Client: How does a nanobody grip a site where greasy aromatic rings and methionines lie among amides and charges of both signs? The target is a DUF192 domain-containing protein from Cyanobacteriota.

Target sequence: MLSALVLGAGCGPTPSTTEPPATTDNAPSTPTATETPMADPRGQQLAVTAVTTLGGEEIFLEVAATPQQQALGLMYRDALPSDRGMLFPMGRSRPVSFWMKNVPVALDMVFVHQGQIVGLIEAPPCTADPCPTYGPGSQLVDQVIELRAGRAAELGLAVGDEVVIREVGE

Starting nanobody, numbered sequentially like the target: EVQLVESGGGVVQPGRSLRLSCAASGFDLRYYTMHWVRQAPGKGLEWIGNIYFDGDKSYNPSLKSLVTISRDDSTNTLYLQMNSLRAEDTAIYYCARADFRSPIPVYWGKGTLVTVSS

A model of the two together, with the target as the first chain:
């Protein structure tokens, strides 16, 4: 009502090309067509260059390909959308253990070896050092997919399920 | 190939200080958690401390006042400064690297022997 009364200022409240404003008020208002981004500048946003079908749904994967990208992972990031994940290619098959240091939200960790799920773990945020680690013990892993917490259950994933990862943009 | 080569060990008198080096090759050490660990003769491994990829450090509380871990990213080298050495500090000293997203050491150097002896 009140702020809308600046209506006397012209056709439409902002006539222009107001740049995406750093002044966008993030007070918890219902988002409209635009998503409300929650970006900590310490976090990374990686290219979506892979896709997989999990539980009959397509999941688009940001790929952590370099050592720097793998070290940072999903640190400082808010929850992923339901159709997004992060892929960690391990190079060669080996046992792995992942921690949740600096990850502000719970994650589902999907451990993959030779196209099959070998472990599924929902990991909570780490609240104190030393952070615990999560992994499928001594089983070999060649890829890890991280999803928002609860997503693996929604998709009905189970150990032994097939996982096929395809590159996007071939 | 991943390599960790410790150096700077030797015989040293009690009360002296010593700095050990760990030269890393085949990877950039700033993206990994790095550890110092020692093994005295006839004993198990004793964790000394680490430096996380973001630069934070943790130490074994029993050694905290005696040791300092640092790294030089430009030379890809990890350091352990040890002060006020005692006979019980005689050990093989190892540097070790964790895997991505993990504090657990996976790759180990061959170690360097420190003997604290009058």
């Amino acid at each position: 009502m009140l702020s809308a009364l600046v209506l006397g200022a012209g056709c439409g409240p902002t006539p222009s090309t107001t740049e995406p404003p750093a002044t966008t008020d993030n007070a918890p208002s219902t988002p409209t067509a635009t998503e409300t981004p929650m970006a900590d500048p310490r976090g990374q946003q990686l290219a979506v260059t892979a896709v997989t079908t999990l539980g009959g749904e397509e999941i688009f994967l940001e790929v952590a390909a370099t050592p720097q990208q793998q070290a940072l992972g999903l640190m400082y990031r808010d929850a992923l959308p339901s159709d997004r994940g992060m892929l960690f290619p391990m190079g060669r098959s080996r046992p792995v253990s992942f921690w949740m240091k600096n990850v502000p939200v719970a994650l589902d960790m999907v451990f993959v070896h030779q196209g099959q799920i070998v472990g599924l773990i929902e990991a909570p945020p780490c609240t104190a050092d030393p952070c615990p680690t999560y992994g499928p013990g001594s089983q070999l892993v060649d890829q890890v997919i991280e999803l928002r917490a609860g997503r693996a259950a929604e998709l009905g994933l189970a150990v032994g399920d097939e996982v096929v990862i395809r590159e996007v943009g071939e | 190939e991943v390599q960790l080569v410790e150096s700077g060990g030797g015989v040293v008198q009690p009360g002296r200080s010593l700095r050990l080096s760990c030269a890393a090759s085949g990877f950039d050490l700033r993206y990994y958690t790095m550890h110092w660990v020692r093994q005295a003769p006839g004993k198990g491994l004793e964790w000394i401390g680490n430096i996380y990829f973001d630069g934070d450090k943790s130490y074994n509380p029993s050694l905290k006042s005696l040791v300092t871990i640092s790294r030089d990213d430009s030379t890809n080298t990890l350091y352990l400064q040890m002060n006020s050495l005692r006979a019980e500090d005689t050990a093989i000293y190892y540097c070790a690297r964790a895997d991505f997203r993990s504090p657990i050491p996976v790759y180990w150097g061959k170690g360097t022997l420190v003997t604290v002896s009058s």

Consultant: It has to cover nonpolar surface while finding partners for the polar groups it buries. Every structure and outcome here is a computer prediction, not a measurement.

Client: What does Y31Q+F100T+P103L do to affinity?

Consultant: It reduces predicted affinity. Binder position 31 lies in CDR1, and 100 and 103 in CDR3. Neither the start nor this mutant docks reliably, so contacts offer no explanation.

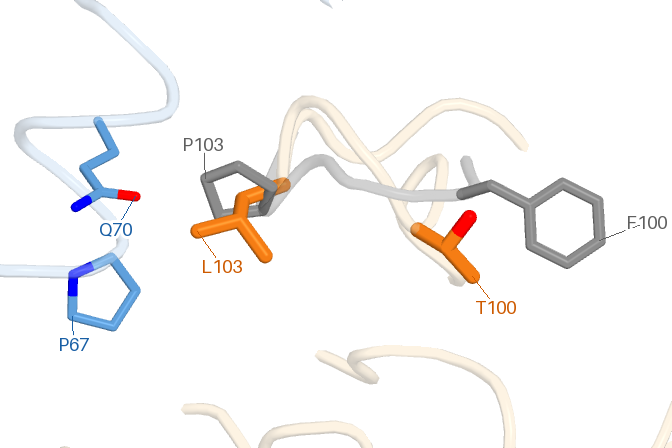
F100T and P103L near target P67 and Q70, with the old binder overlaid on the new pose, old side chains gray, new ones orange and target residues blue. In every panel, a dashed line is a polar contact in that particular model; the text goes by what most predictions agree on, which may be fewer bonds.

Client: Does R101K strengthen the binder's hold?

Consultant: No, predicted binding gets weaker. Lysine keeps this CDR3 charge but lacks arginine's flat guanidinium group. The placement is too uncertain to say whether that matters.

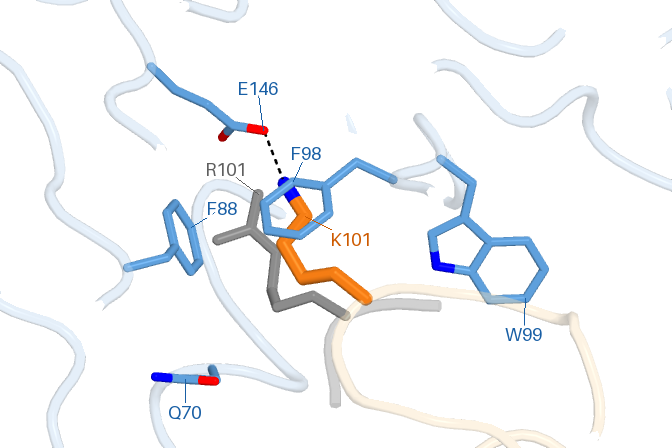
R101K overlaid near target Q70, F88, F98 and E146.

Client: Does S102G favour or disfavour binding?

Consultant: It disfavours binding in the model. Glycine removes a hydroxyl and could loosen CDR3, but there is no dependable structure to support that.

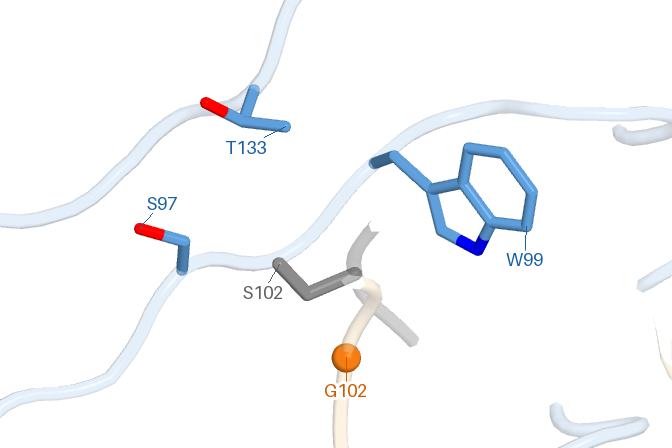
S102G beside target S97, W99 and T133.

Client: How does predicted affinity change with Y31Q alone?

Consultant: It falls. An amide replaces the aromatic ring, again with no trustworthy contacts to interpret. The start remains the best design so far.

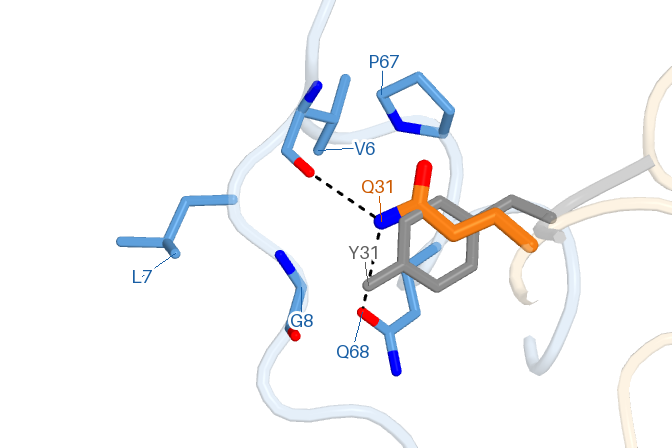
Y31Q with target P67 and Q68.

Client: What does R101W do to affinity?

Consultant: It raises predicted affinity and is carried forward. The binder now has a credible placement, with its W101 against target F88, M90, R94, V96 and F98. It hydrogen-bonds to target Q70, and its backbone pairs with that of target W99. A broad ring with one donor plausibly suits this largely nonpolar pocket.

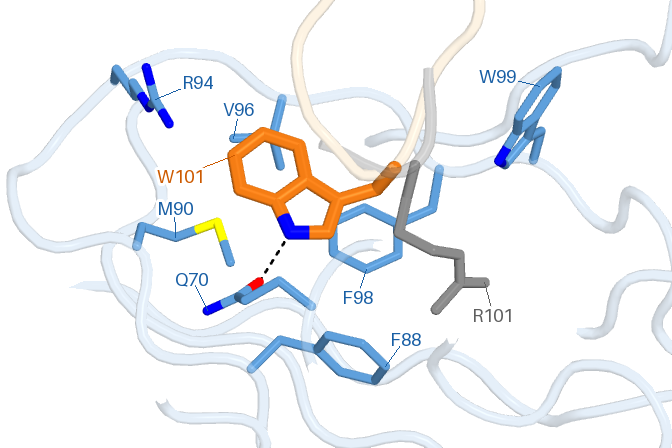
R101W among target Q70, F88, M90, V96 and F98.

Client: Does W101N tighten the hold?

Consultant: No, predicted binding gets far weaker, and the placement becomes uncertain. Asparagine is probably too small and polar to replace the indole against target F88 and F98.

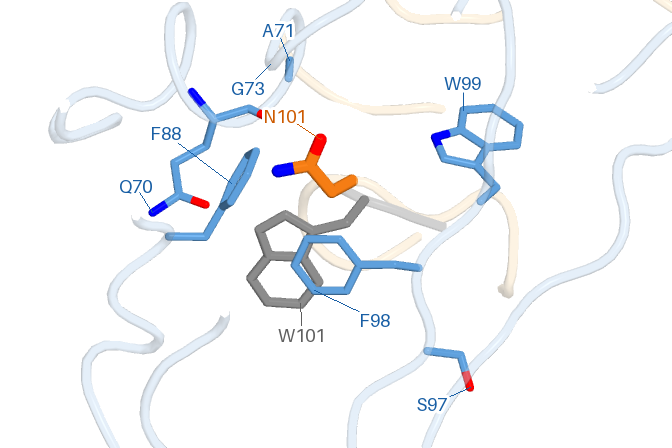
W101N laid onto the earlier pose, near target Q70, F88 and F98.

Client: Is D99W favourable or unfavourable?

Consultant: It is predicted to be strongly unfavourable. Binder D99, in CDR3, forms a salt bridge with target R94, whereas the mutant has no convincing docked position. Lost charge pairing, added bulk or both could be responsible.

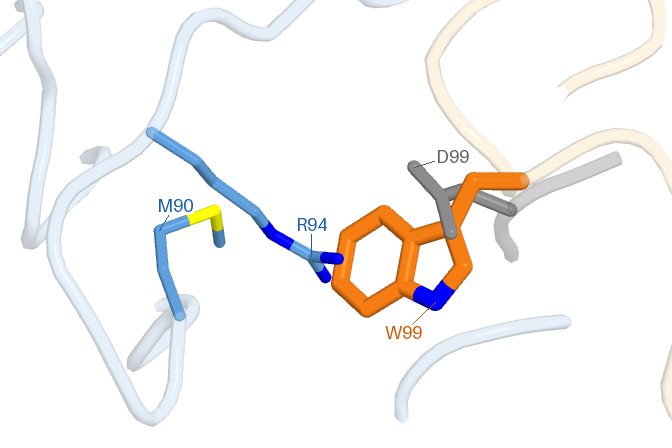
D99W laid onto the earlier pose, beside target M90 and R94.

Client: Describe the change in affinity with D54W+S58K.

Consultant: Predicted affinity rises, making this the best design so far. In CDR2, position 54 trades a hydrogen bond to target N102 for packing against target M75, W99, K101 and N102. Binder K58 rests against target D129, which serine only grazes. The binder shifts, its Y52 leaving target K101 and D129, and its P103 leaving target T133. Either mutation could supply the gain.

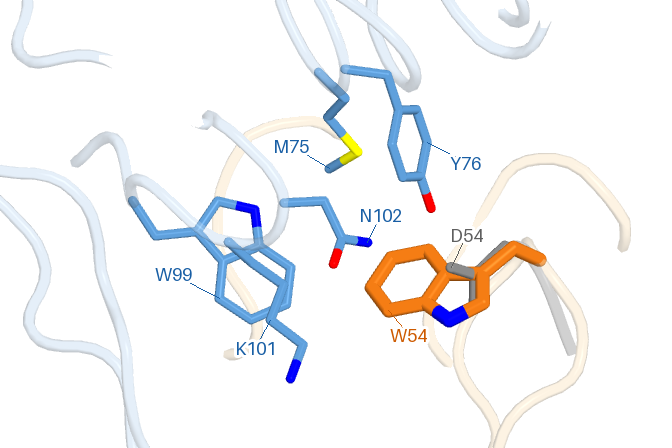
D54W among target M75, W99, K101 and N102.

Client: What does Y52E do to affinity?

Consultant: It reduces predicted affinity. This CDR2 residue gives up packing against target W99 for a salt bridge with target K101. As the binder moves, its K58 comes near that same positive lysine and its F53 loses target M75. The new ion pair apparently cannot repay those costs.

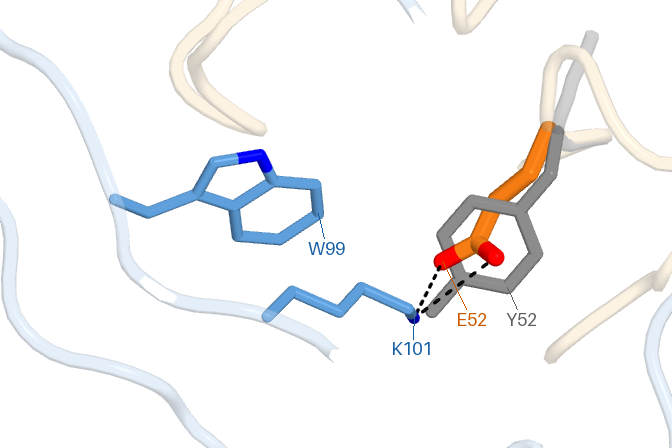
Y52E overlaid beside target W99 and K101.

Client: Does K58S+W101R strengthen binding?

Consultant: No, modelled binding weakens. In a shifted pose, binder S58 loses the contact with target D129. Binder R101 keeps target F88, F98 and W99 and forms a salt bridge with E146, but lacks tryptophan's contacts with Q70, M90, R94 and V96. The two effects cannot be separated here.

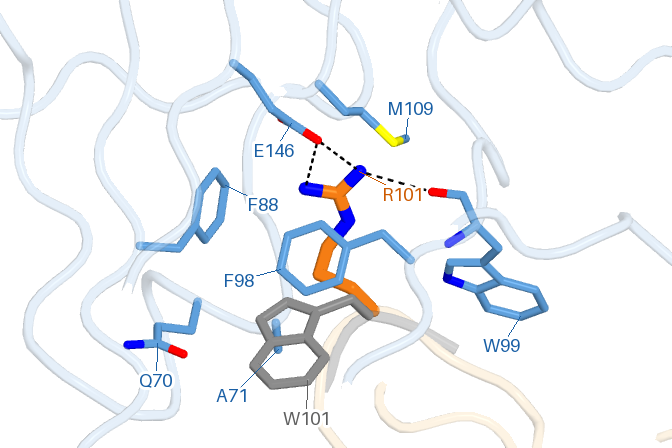
W101R overlaid among target F88, F98, W99 and E146.

Client: Does W54D+F100T+W101R favour or disfavour binding?

Consultant: It favours predicted binding, and all three mutations are carried forward. Binder D54 gives up the tryptophan's packing. T100 hydrogen-bonds to target Q70, where phenylalanine lies across target P67, Q70 and A71. Binder R101 bonds to the backbone of target Q70 and A71 while still lying against F88 and F98. The pose adjusts, bringing binder Y31 to target Q68, Y32 to target P67 and Y52 to target K101. Arginine's value seems to depend on its surroundings, though no single mutation can take the credit.

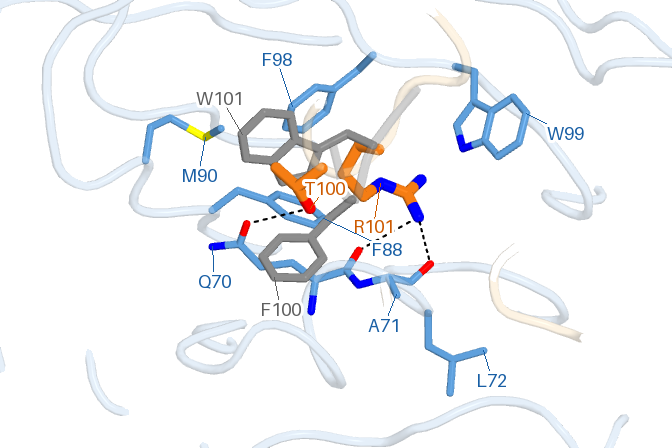
W101R and F100T with target Q70, A71, F88 and F98.

Client: How does predicted affinity respond to R101H?

Consultant: It falls steeply. Histidine still touches target F88 and F98, but the binder shifts and loses the hydrogen bond to target A71 and the packing against Q70. Shorter reach is a plausible cause.

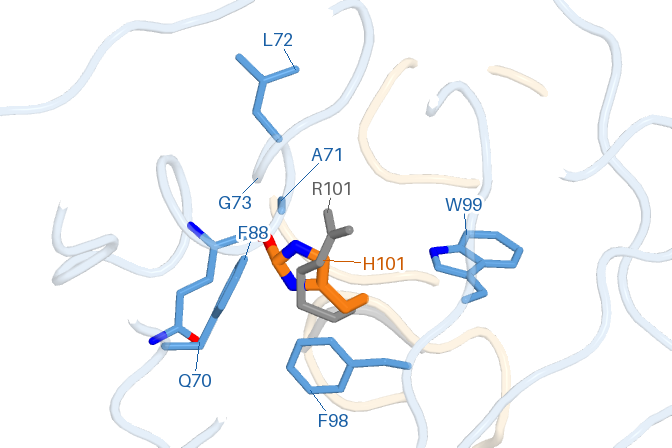
R101H overlaid near target Q70, A71, F88 and F98.

Client: What does Y31F+D54E+S102D do to affinity?

Consultant: It greatly reduces predicted affinity. Binder F31 loses the hydrogen bond to target Q68 and the contact with P67 as the pose changes. Binder E54 gains hydrogen bonds to target Y76 and N102, and binder D102 settles against target S97. The missing hydroxyl or the cost of stripping water from carboxylates may outweigh those gains.

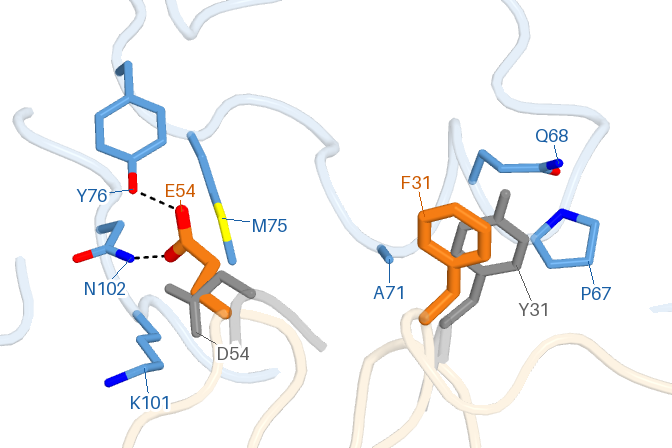
Y31F and D54E with target P67, Q68, Y76 and N102.

Client: Does Y52L+T100L improve the grip?

Consultant: No, it is expected to weaken. Binder L52 still meets target W99 and K101. L100 adds contact with target P67 but cannot hydrogen-bond to Q70, while binder R101 gains a salt bridge with target E146. Losing either the ring or the threonine hydroxyl could explain the drop.

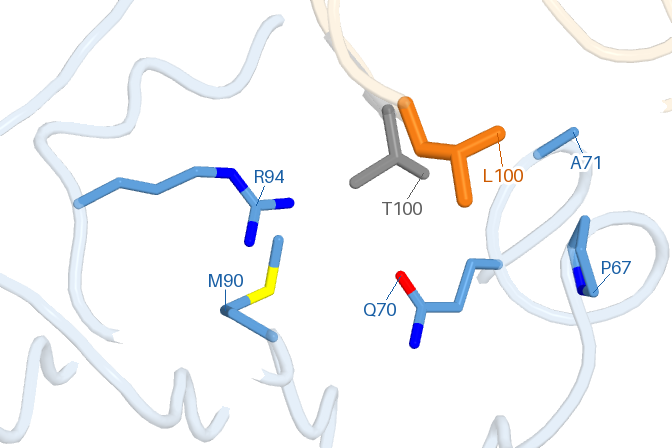
T100L beside target P67 and Q70.

Client: Comment on whether Y52H favours or disfavours binding.

Consultant: It favours binding in the model and becomes the best design so far. Histidine lies against target W99 and K101 just as tyrosine does, and binder T100 loses its packing against target Q70. These contacts do not explain the gain.

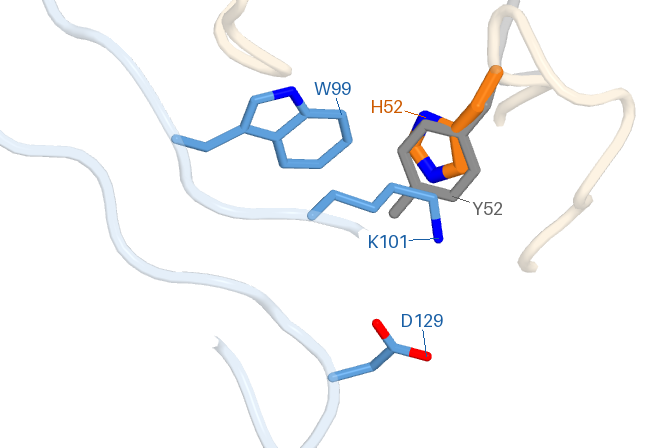
Y52H with target W99, K101 and D129.

Client: Describe the change in affinity with Y31F+R101N.

Consultant: Predicted affinity falls sharply. The binder shifts, F31 lacks the hydrogen bond to target Q68, and N101 no longer reaches target F88 or the A71 backbone. Both losses may contribute.

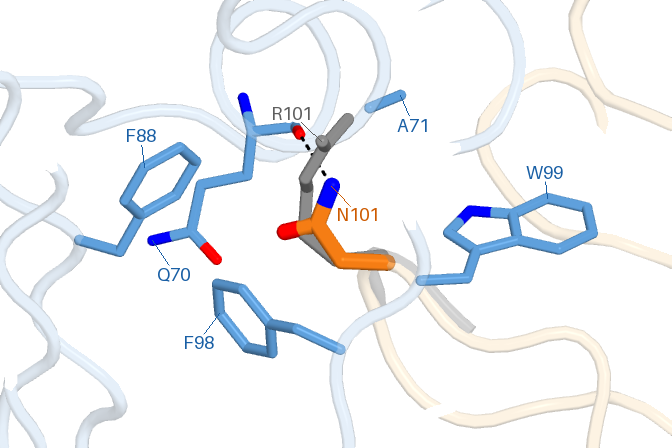
R101N overlaid near target Q70, A71, F88 and F98.

Client: Which design ranks highest overall?

Consultant: The one carrying Y52H+S58K+F100T relative to the start. It is predicted to bind far better, with a confidently modelled interface.

Its sequence: EVQLVESGGGVVQPGRSLRLSCAASGFDLRYYTMHWVRQAPGKGLEWIGNIHFDGDKKYNPSLKSLVTISRDDSTNTLYLQMNSLRAEDTAIYYCARADTRSPIPVYWGKGTLVTVSS

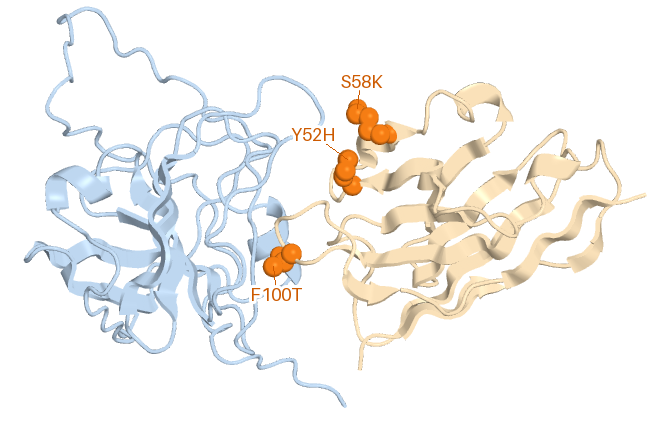
The whole complex, target pale blue and binder pale orange, with binder H52, K58 and T100 as orange spheres.

Client: What does this target want from a binder?

Consultant: The predictions favour a large side chain with a flat, hydrogen-bonding end at binder 101, lying against target F88 and F98 while its backbone pairs with target W99. Tryptophan does better in the starting context, but the top design has arginine, which reaches the backbone of target Q70 and A71. Beside it, binder T100 offers a hydrogen bond to target Q70, and binder D99 a negative charge to target R94.

In CDR1, they favour tyrosine at 31, with a ring for target P67 and a hydrogen bond for Q68. In CDR2, they favour a ring at 52, preferably histidine, against target W99 and K101. The top design also pairs binder K58 with target D129 and binder D56 with target K101, though neither pairing is tested alone.

They disfavour asparagine, histidine or lysine at binder 101, tryptophan at 99 and glutamate at 52. Combinations that remove the Y31 hydroxyl also fare poorly, and an extra salt bridge is no assurance of better predicted binding when packing or hydrogen bonds are lost alongside it.